# Residue edits across a minibinder interface with FlgN

The target is the FlgN protein from Caldanaerobius, possibly a single domain of it.

Target sequence: MEKLIDELIRILSVILSTYKELYELQKKQTAVIVAGDMEKLQEILRREDAIITSLGELERARNDIVFEICQKGNLNGDVSLTKIASIGIRGGELLELQARLKDVINDVSQQNSLNGKLVKQALEYIDRSINAIKSAMIQDNGIYKREHSSENAISLFDRKV

Starting binder sequence: SDDDDKDFKIMSGLYDDLADGNPEPLLKGKKVLKRKFKNNPEQFEGVEFAIEMYEKYKDDKEILFIILAYYLNLLIQYVIDST

Co-folded model of the target and the binder:
């Protein structure tokens, strides 16, 4: 049991630092969206995708350790960190990690909500702009020039709000 | 748990695939996200919007990266909700 709790604390500590990294990156993403910097946005997306992949692997490892702890401790149902901490092996450290994780995940959630709204608004603006250009071109010559419509809409995304 | 691992693997690596001109992971991930958010109307509407934008603009790589930004935003919410 003690070895399993030690591994759980190690995994939770890495998850915590990974969420902190995601939060810092999301704050940069907000500034980059507002600036309309497509090149910096693509770099941020690359890093976010890598962090998300790492979080998935870490959460899988956490779930496997929690399953083993539950089997060894004869714990049933939905097992919280609070219940695992009640075993009495480094329980104070588990509760501290739980509180810190809750705080950083809340920060990530708030920043992610803001970024989602900003990106959705940009896509809606681009979509409306392309449709307006497409309608004007269809009426004029019956031919749609998608490439030019897209370039104009992306240029509008580069404008600062 | 094996189903959760398969679901997450389908949704991972999206930037590299998109940079290589393969948007297929965006399409495969939509079913997972729709299932996850079926009881959350705001998030479910967001998944449908991402799919609509992809289908409209799948031949425009620059717009696809903006769609990827929105899709990663939904995926981050999926990860948070699974914690």
């Amino acid at each position: 049991m003690e070895k399993l709790i030690d591994e759980l604390i190690r995994i939770l500590s890495v998850i915590l630092s990974t969420y902190k990294e995601l939060y810092e990156l999301q704050k940069k993403q907000t500034a980059v969206i507002v600036a309309g910097d497509m090149e910096k946005l693509q770099e941020i997306l690359r890093r976010e995708d890598a962090i998300i992949t790492s979080l998935g692997e870490l959460e899988r490892a956490r779930n496997d350790i929690v399953f083993e702890i539950c089997q060894k401790g004869n714990l049933n149902g939905d097992v919280s960190l609070t219940k695992i901490a009640s075993i009495g092996i480094r329980g104070g450290e588990l509760l501290e990690l739980q509180a810190r994780l809750k705080d950083v995940i809340n920060d990530v959630s708030q920043q992610n909500s803001l970024n989602g709204k900003l990106v959705k608004q940009a896509l809606e603006y681009i979509d409306r702009s392309i449709n307006a250009i497409k309608s004007a071109m269809i009426q004029d010559n019956g031919i749609y020039k998608r490439e030019h419509s897209s370039e104009n809409a992306i240029s509008l995304f580069d404008r600062k709000v | 748990s094996d189903d959760d691992d398969k679901d997450f693997k389908i949704m991972s690596g999206l930037y590299d695939d998109l940079a290589d001109g393969n948007p297929e992971p965006l399409l495969k991930g939509k079913k997972v996200l729709k299932r996850k958010f079926k009881n959350n109307p705001e998030q479910f509407e967001g998944v449908e919007f991402a799919i609509e934008m992809y289908e409209k603009y799948k031949d425009d790589k620059e717009i696809l990266f903006i769609i990827l930004a929105y899709y990663l935003n939904l995926l981050i919410q999926y990860v948070i909700d699974s914690t």

The structures and binding changes described here are all a computational model's predictions; none has been observed in an experiment.

## The inner face of helix 5

The first mutant, with the starting design as the template, carries two helix 5 edits: glutamate 62 to isoleucine and isoleucine 67 to lysine. In the template, Glu62 only grazes the target's Met38, while Ile67 packs against the target's Leu123. Together the edits are predicted to destabilize the complex severely, and the template stays. The model finds no reliable placement for this mutant, so its new contacts cannot be read. A likely contributor is the charged lysine, which suits a hydrophobic neighbor such as Leu123 poorly.

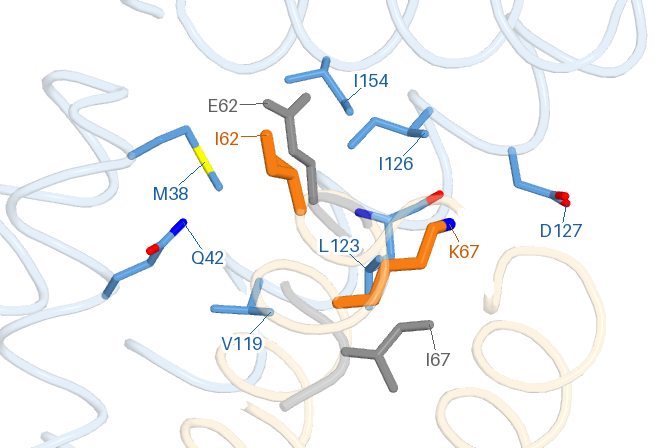
Glutamate 62 to isoleucine and isoleucine 67 to lysine, laid onto the earlier pose, with old side chains gray, new ones orange and the target's Met38, Gln42, Val119, Leu123, Ile126, Asp127 and Ile154 blue. Only one of the repeated predictions is pictured each time, with dashes for its possible hydrogen bonds; the text follows the consensus of the predictions, so the two can differ.

The next mutant combines tyrosine 15 to tryptophan, isoleucine 66 to phenylalanine and asparagine 73 to tyrosine. Tyr15, at the start of helix 2, packs on the target's Gln42, Leu45, Arg46 and Asp49. Ile66 sits against the target's Met38, Leu123 and Phe157, and Asn73 hydrogen-bonds to the target's Asn112 through both backbone and side chain. Predicted binding is unchanged, and the template is kept. Trp15 retains most of its packing, Phe66 reaches the target's Val119, Ala122 and Ile126, and Tyr73 keeps only the backbone hydrogen bond. Swapping one hydrophobic or aromatic group for another probably preserves the character of the surface.

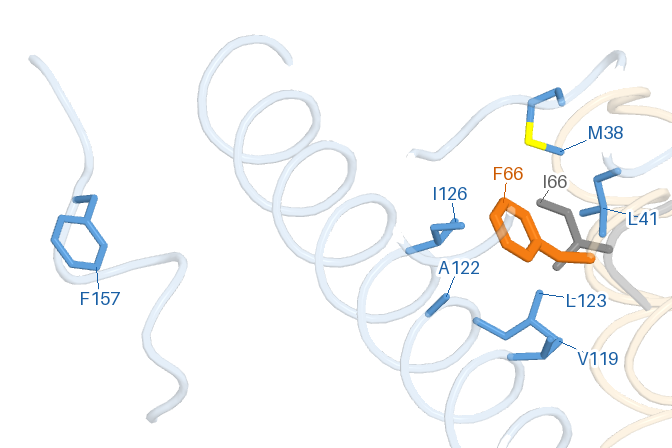
Isoleucine 66 to phenylalanine beside the target's Met38, Leu41, Val119, Ala122, Leu123, Ile126 and Phe157.

Another mutant pairs aspartate 60 to asparagine, in the loop before helix 5, with asparagine 73 to lysine. Asp60 has no steady target contact; Asn73 has the Asn112 hydrogen bonds and also packs on the target's Gly116. Predicted affinity drops sharply, so neither edit is kept. No trustworthy pose emerges, and the contacts cannot explain the loss. Size alone is an unlikely cause, since the bulkier tyrosine is tolerated at 73; the added positive charge there, or the negative charge removed at 60, may matter.

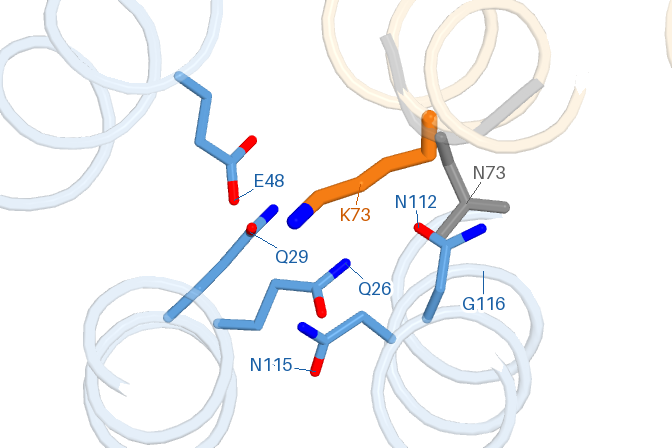
Asparagine 73 to lysine, laid onto the earlier pose, with the target's Gln26, Gln29, Glu48, Asn112, Asn115 and Gly116.

Methionine 53 to proline, in helix 4, is then tried with valine 79 to glutamate, near the end of helix 5. Met53 packs on the target's Leu123 and Asp127, and Val79 on its Leu55. This mutant is predicted to weaken binding, and the template remains in place. Pro53 loses its steady contacts, while Glu79 lies near the target's Glu59, where like charges would be expected to repel. Proline also tends to disrupt helices, so the two effects cannot be separated.

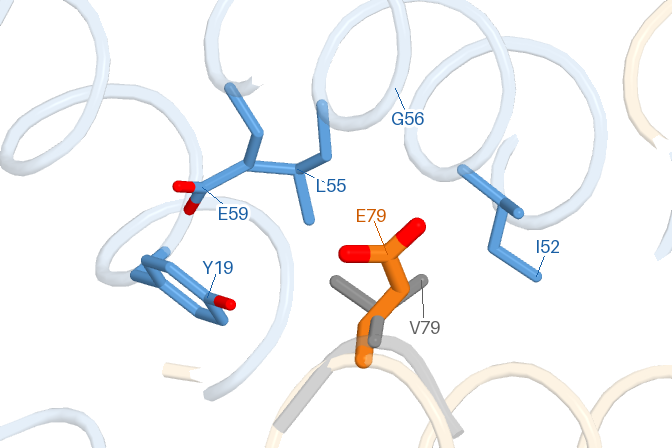
Valine 79 to glutamate near the target's Tyr19, Ile52, Leu55, Gly56 and Glu59.

## The start of helix 2 and the helix 4–5 region

Serine 12 to alanine and tyrosine 15 to phenylalanine come together in the next mutant. Ser12, in the loop before helix 2, packs on the target's Thr53; Tyr15 has the packing already described plus a backbone hydrogen bond to the target's Asp49. Predicted binding holds level, and the template does not change. Ala12 still meets Thr53, and Phe15 preserves both the packing and the backbone bond. The aromatic ring, rather than tyrosine's hydroxyl, probably does most of the work at 15.

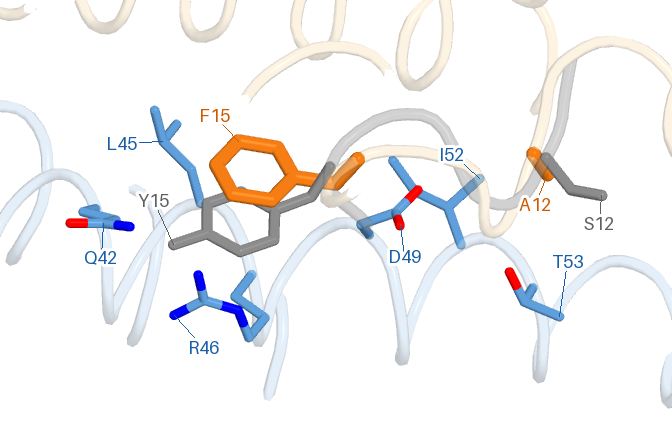
Serine 12 to alanine and tyrosine 15 to phenylalanine with the target's Gln42, Leu45, Arg46, Asp49, Ile52 and Thr53.

A further mutant joins glutamate 45 to arginine, in helix 4, with alanine 69 to leucine, in helix 5. Glu45 makes only marginal contact with the target's Lys120, whereas Ala69 packs on its Leu45 and Val119. Predicted affinity stays about the same, and the edits are set aside. Arg45 has no steady contact; Leu69 keeps both neighbors and adds the target's Leu41. The larger aliphatic side chain appears compatible with this hydrophobic patch, but brings no predicted gain.

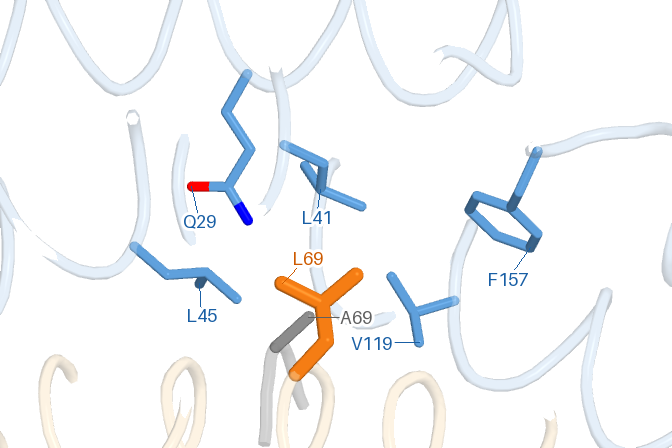
Alanine 69 to leucine among the target's Gln29, Leu41, Leu45, Val119 and Phe157.

Aspartate 60 to isoleucine is next combined with isoleucine 76 to valine. Asp60 does not steadily touch the target, while Ile76, in helix 5, packs on the target's Leu22, Ile52 and Asn112. The pair is predicted to destabilize the complex strongly, leaving the template as it was. The binder's pose shifts and Val76 loses its steady contacts. Because valine is so similar to isoleucine, the contacts do not explain why the change is so large, and neither edit can be blamed alone.

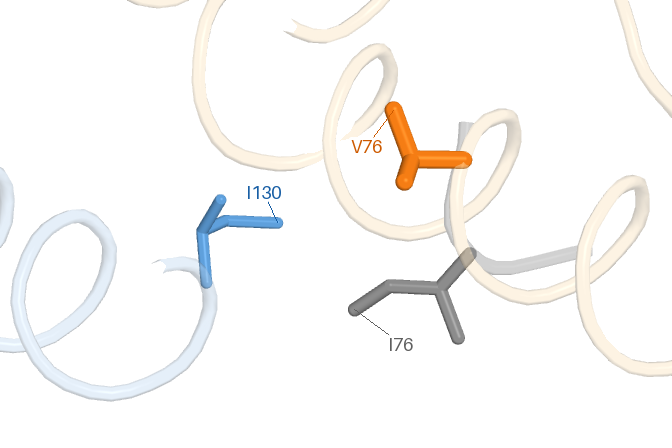
Isoleucine 76 to valine, with the old binder laid onto the new pose and the target's Ile130 shown.

The following mutant has glycine 13 to methionine, phenylalanine 49 to glutamate and isoleucine 66 to arginine. Gly13 lies lightly against the target's Asp49 and Thr53. Phe49, in helix 4, packs on the target's Lys120, Leu123 and Glu124; Ile66 retains its hydrophobic setting. Predicted binding is greatly reduced, and all three edits are dropped. Glu49 gains a salt bridge with Lys120, and Arg66 still packs on Met38 and Leu123, but these contacts do not rescue the mutant. Placing charge at two largely hydrophobic contacts is a plausible cause.

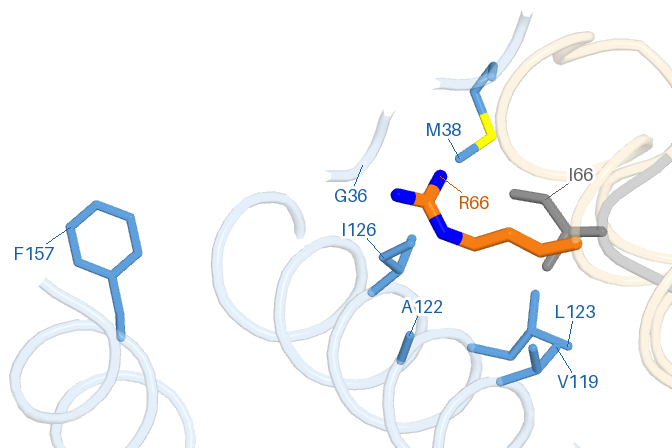
Isoleucine 66 to arginine with the target's Gly36, Met38, Val119, Ala122, Leu123, Ile126 and Phe157.

## From the loop before helix 2 to the end of helix 5

Serine 12 to aspartate, isoleucine 63 to threonine and isoleucine 80 to glutamate form another triple mutant. Ser12 touches the target's Thr53, Ile63 packs on its Ile126, and Ile80 rests on its Ile105, Val108 and Ser109. Predicted affinity falls steeply, and the template survives intact. The model offers no dependable pose to inspect. Replacing two hydrophobic side chains with polar or charged ones probably contributes, though the individual effects remain unknown.

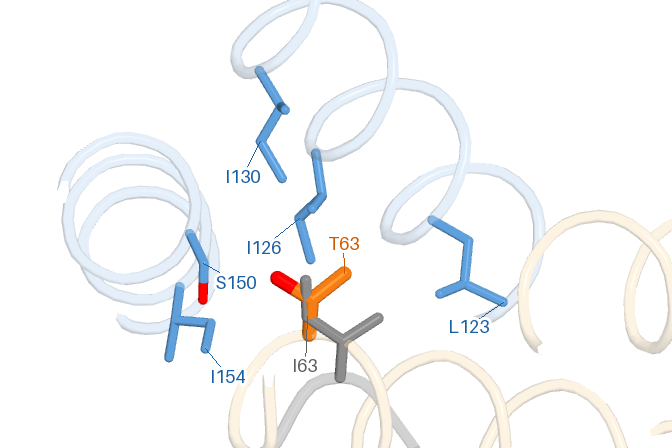
Isoleucine 63 to threonine, laid onto the earlier pose, with the target's Leu123, Ile126, Ile130, Ser150 and Ile154.

Aspartate 5 to glutamate, in helix 1, now joins isoleucine 66 to alanine. Asp5 packs on the target's Arg60, and Ile66 again sits on Met38, Leu123 and Phe157. The mutant is predicted neither to strengthen nor to weaken binding, so the template is retained. Glu5 forms a salt bridge with Arg60, an expected pairing of opposite charges, while the smaller Ala66 keeps only Leu123. Whether one change offsets the other is unresolved.

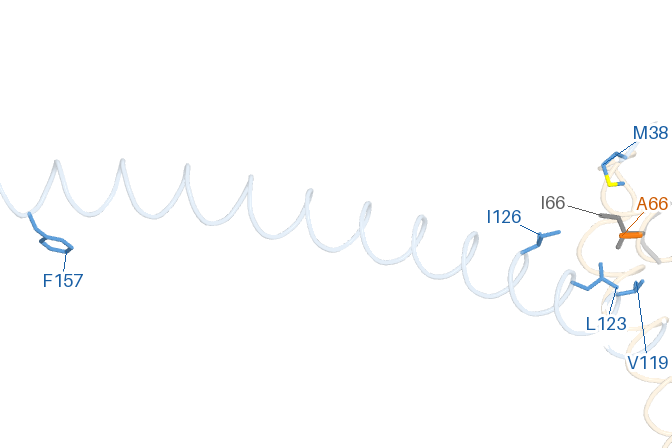
Isoleucine 66 to alanine near the target's Met38, Val119, Leu123, Ile126 and Phe157.

Glycine 13 to asparagine is paired with isoleucine 76 to leucine. Gly13 has only light contact with Asp49 and Thr53, and Ile76 packs on the target's Leu22, Ile52 and Asn112. No real change in affinity is predicted, and neither edit is adopted. Asn13 makes a backbone hydrogen bond to Thr53, and Leu76 keeps all of isoleucine's neighbors, as might be expected from two aliphatic side chains of similar size.

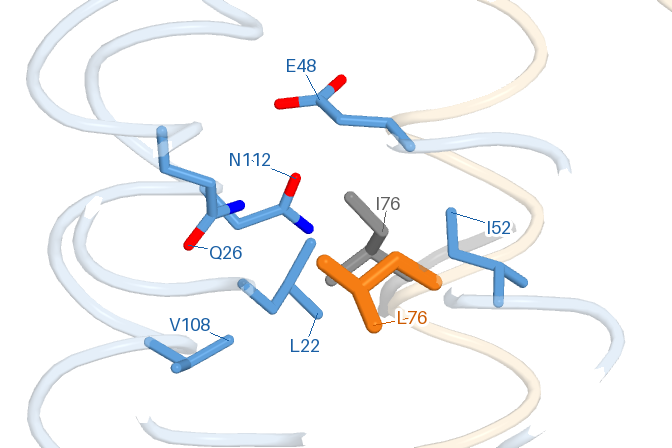
Isoleucine 76 to leucine with the target's Leu22, Gln26, Glu48, Ile52, Val108 and Asn112.

The next triple mutant contains glycine 13 to arginine, phenylalanine 49 to glutamine and lysine 56 to histidine. Beyond the light contacts of Gly13 and the packing of Phe49, the template has a salt bridge from Lys56, in helix 4, to the target's Asp127. Predicted binding is reduced, and the template carries on. Arg13 and His56 have no steady contact, and Gln49 has only weak ones. Losing both an aromatic contact and a charge pair plausibly accounts for the decline, without showing which matters more.

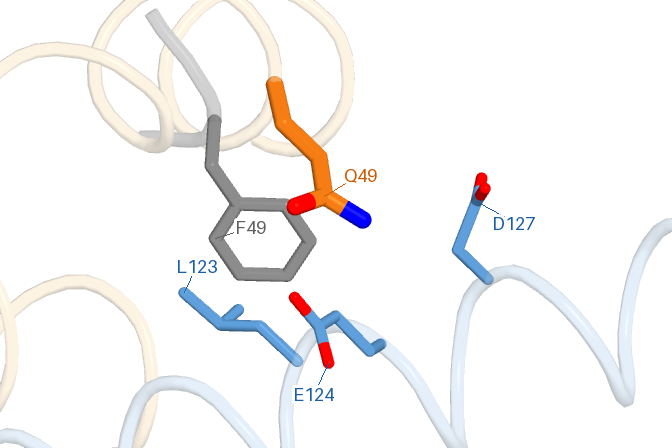
Phenylalanine 49 to glutamine, with the old binder laid onto the new pose and the target's Leu123, Glu124 and Asp127 shown.

## Helix 5 near Asn112 and Met38

Asparagine 73 to serine and isoleucine 76 to threonine are tested together. Asn73 holds the target's Asn112 by side chain and backbone, while Ile76 packs on Leu22, Ile52 and Asn112. This mutant is predicted to strengthen binding, and both edits enter the template. Ser73 keeps the backbone hydrogen bond but not those of the side chain, and Thr76 packs only on Asn112. Fewer contacts do not explain a gain; at most, they suggest that the lost ones are dispensable.

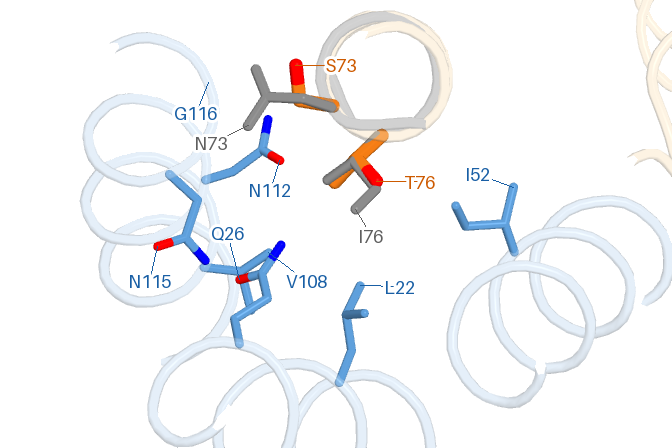
Asparagine 73 to serine and isoleucine 76 to threonine with the target's Leu22, Gln26, Ile52, Val108, Asn112, Asn115 and Gly116.

On this updated template, lysine 30 to leucine, asparagine 39 to aspartate and isoleucine 66 to valine are introduced. Lys30, in helix 3, and Asn39, in the loop after it, have no steady target contact; Ile66 packs on Met38 and Leu123. Predicted affinity increases, and all three edits are carried forward. Leu30 and Asp39 remain clear of the target, while Val66 keeps its neighbors and adds the target's Leu156. That hydrophobic contact may help, but the gain cannot be assigned to it alone.

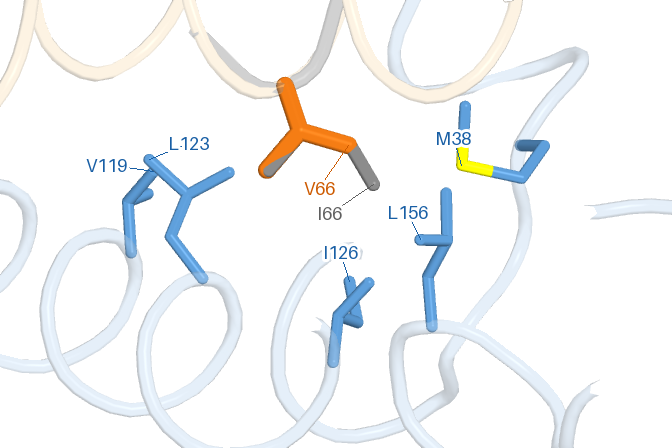
Isoleucine 66 to valine with the target's Met38, Val119, Leu123, Ile126 and Leu156.

## Helix 4 and its helix 5 neighbors

Phenylalanine 49 to leucine, isoleucine 63 to leucine and valine 79 to isoleucine make up the next mutant. In the current template, Phe49 packs on Lys120, Leu123 and Glu124, Ile63 on Ile126, and Val79 lies loosely near the target's Leu55. Predicted binding is unchanged, so the template stands. Leu49 gives up Leu123 but keeps its other neighbors, Leu63 still packs on Ile126, and Ile79 settles on Leu55. Retained hydrophobic character is a reasonable explanation for the tolerance.

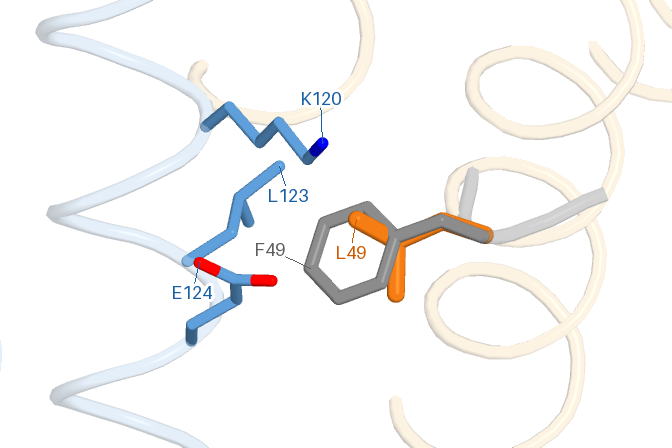
Phenylalanine 49 to leucine beside the target's Lys120, Leu123 and Glu124.

Glycine 46 to alanine, methionine 53 to isoleucine and serine 73 to threonine are then combined. Gly46, in helix 4, has no steady target contact; Met53 packs on Asp127, and Ser73 has its backbone hydrogen bond to Asn112. The mutant is predicted to leave affinity where it was, and its edits are not kept. Ala46 stays away from the target, Ile53 retains Asp127, and Thr73 keeps the backbone bond while packing on Asn115 and Gly116. The added contact brings no predicted benefit, perhaps because serine already satisfies this position.

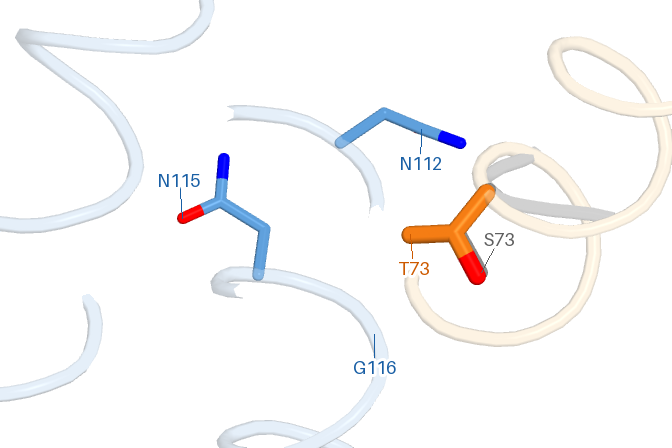
Serine 73 to threonine with the target's Asn112, Asn115 and Gly116.

The best design overall is therefore the template carrying leucine 30, aspartate 39, valine 66, serine 73 and threonine 76. Its predicted affinity is much higher than that of the starting design.

Final binder sequence: SDDDDKDFKIMSGLYDDLADGNPEPLLKGLKVLKRKFKDNPEQFEGVEFAIEMYEKYKDDKEILFVILAYYLSLLTQYVIDST

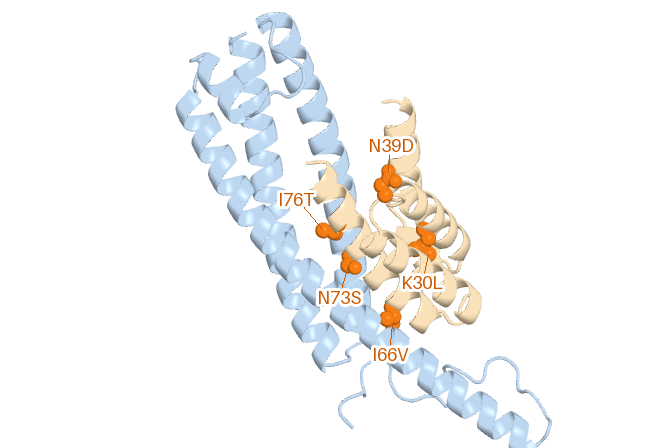
The whole final complex, with the target pale blue, the binder pale orange and the side chains that differ from the start as orange spheres.

## What this target wants from a binder

The predictions favor a helix 5 with a hydrophobic face. Position 66 accepts isoleucine, phenylalanine, alanine or valine against the target's Met38 and Leu123 region, with valine in the best design; arginine appears only in a much weaker mutant. Isoleucine or leucine suits position 63, against Ile126, and an aliphatic residue suits 79, near Leu55. Keeping isoleucine at 67 and 80 is the cautious choice, since their charged replacements occur only in strongly weakened combinations.

On helix 4, the predictions favor phenylalanine or leucine at 49 over glutamine or glutamate, and methionine or isoleucine at 53 over proline. An aromatic residue fits 15, beside the target's Leu45 and Arg46. Lysine 56 can pair with Asp127, and an acidic residue at 5 can pair with Arg60, although strengthening the latter contact brings no clear predicted gain.

Near Asn112, a small polar residue at 73 that keeps the backbone hydrogen bond is favored; lysine is a risk. Threonine at 76 belongs to the best design, but leucine is also tolerated and the poor valine result is confounded by the edit at 60. Both edits of aspartate 60 accompany large predicted losses, so retaining it is prudent even without a steady contact. Above all, the predictions favor matching the target's chemistry over simply adding contacts, and most of these lessons come from combined edits, so they remain provisional.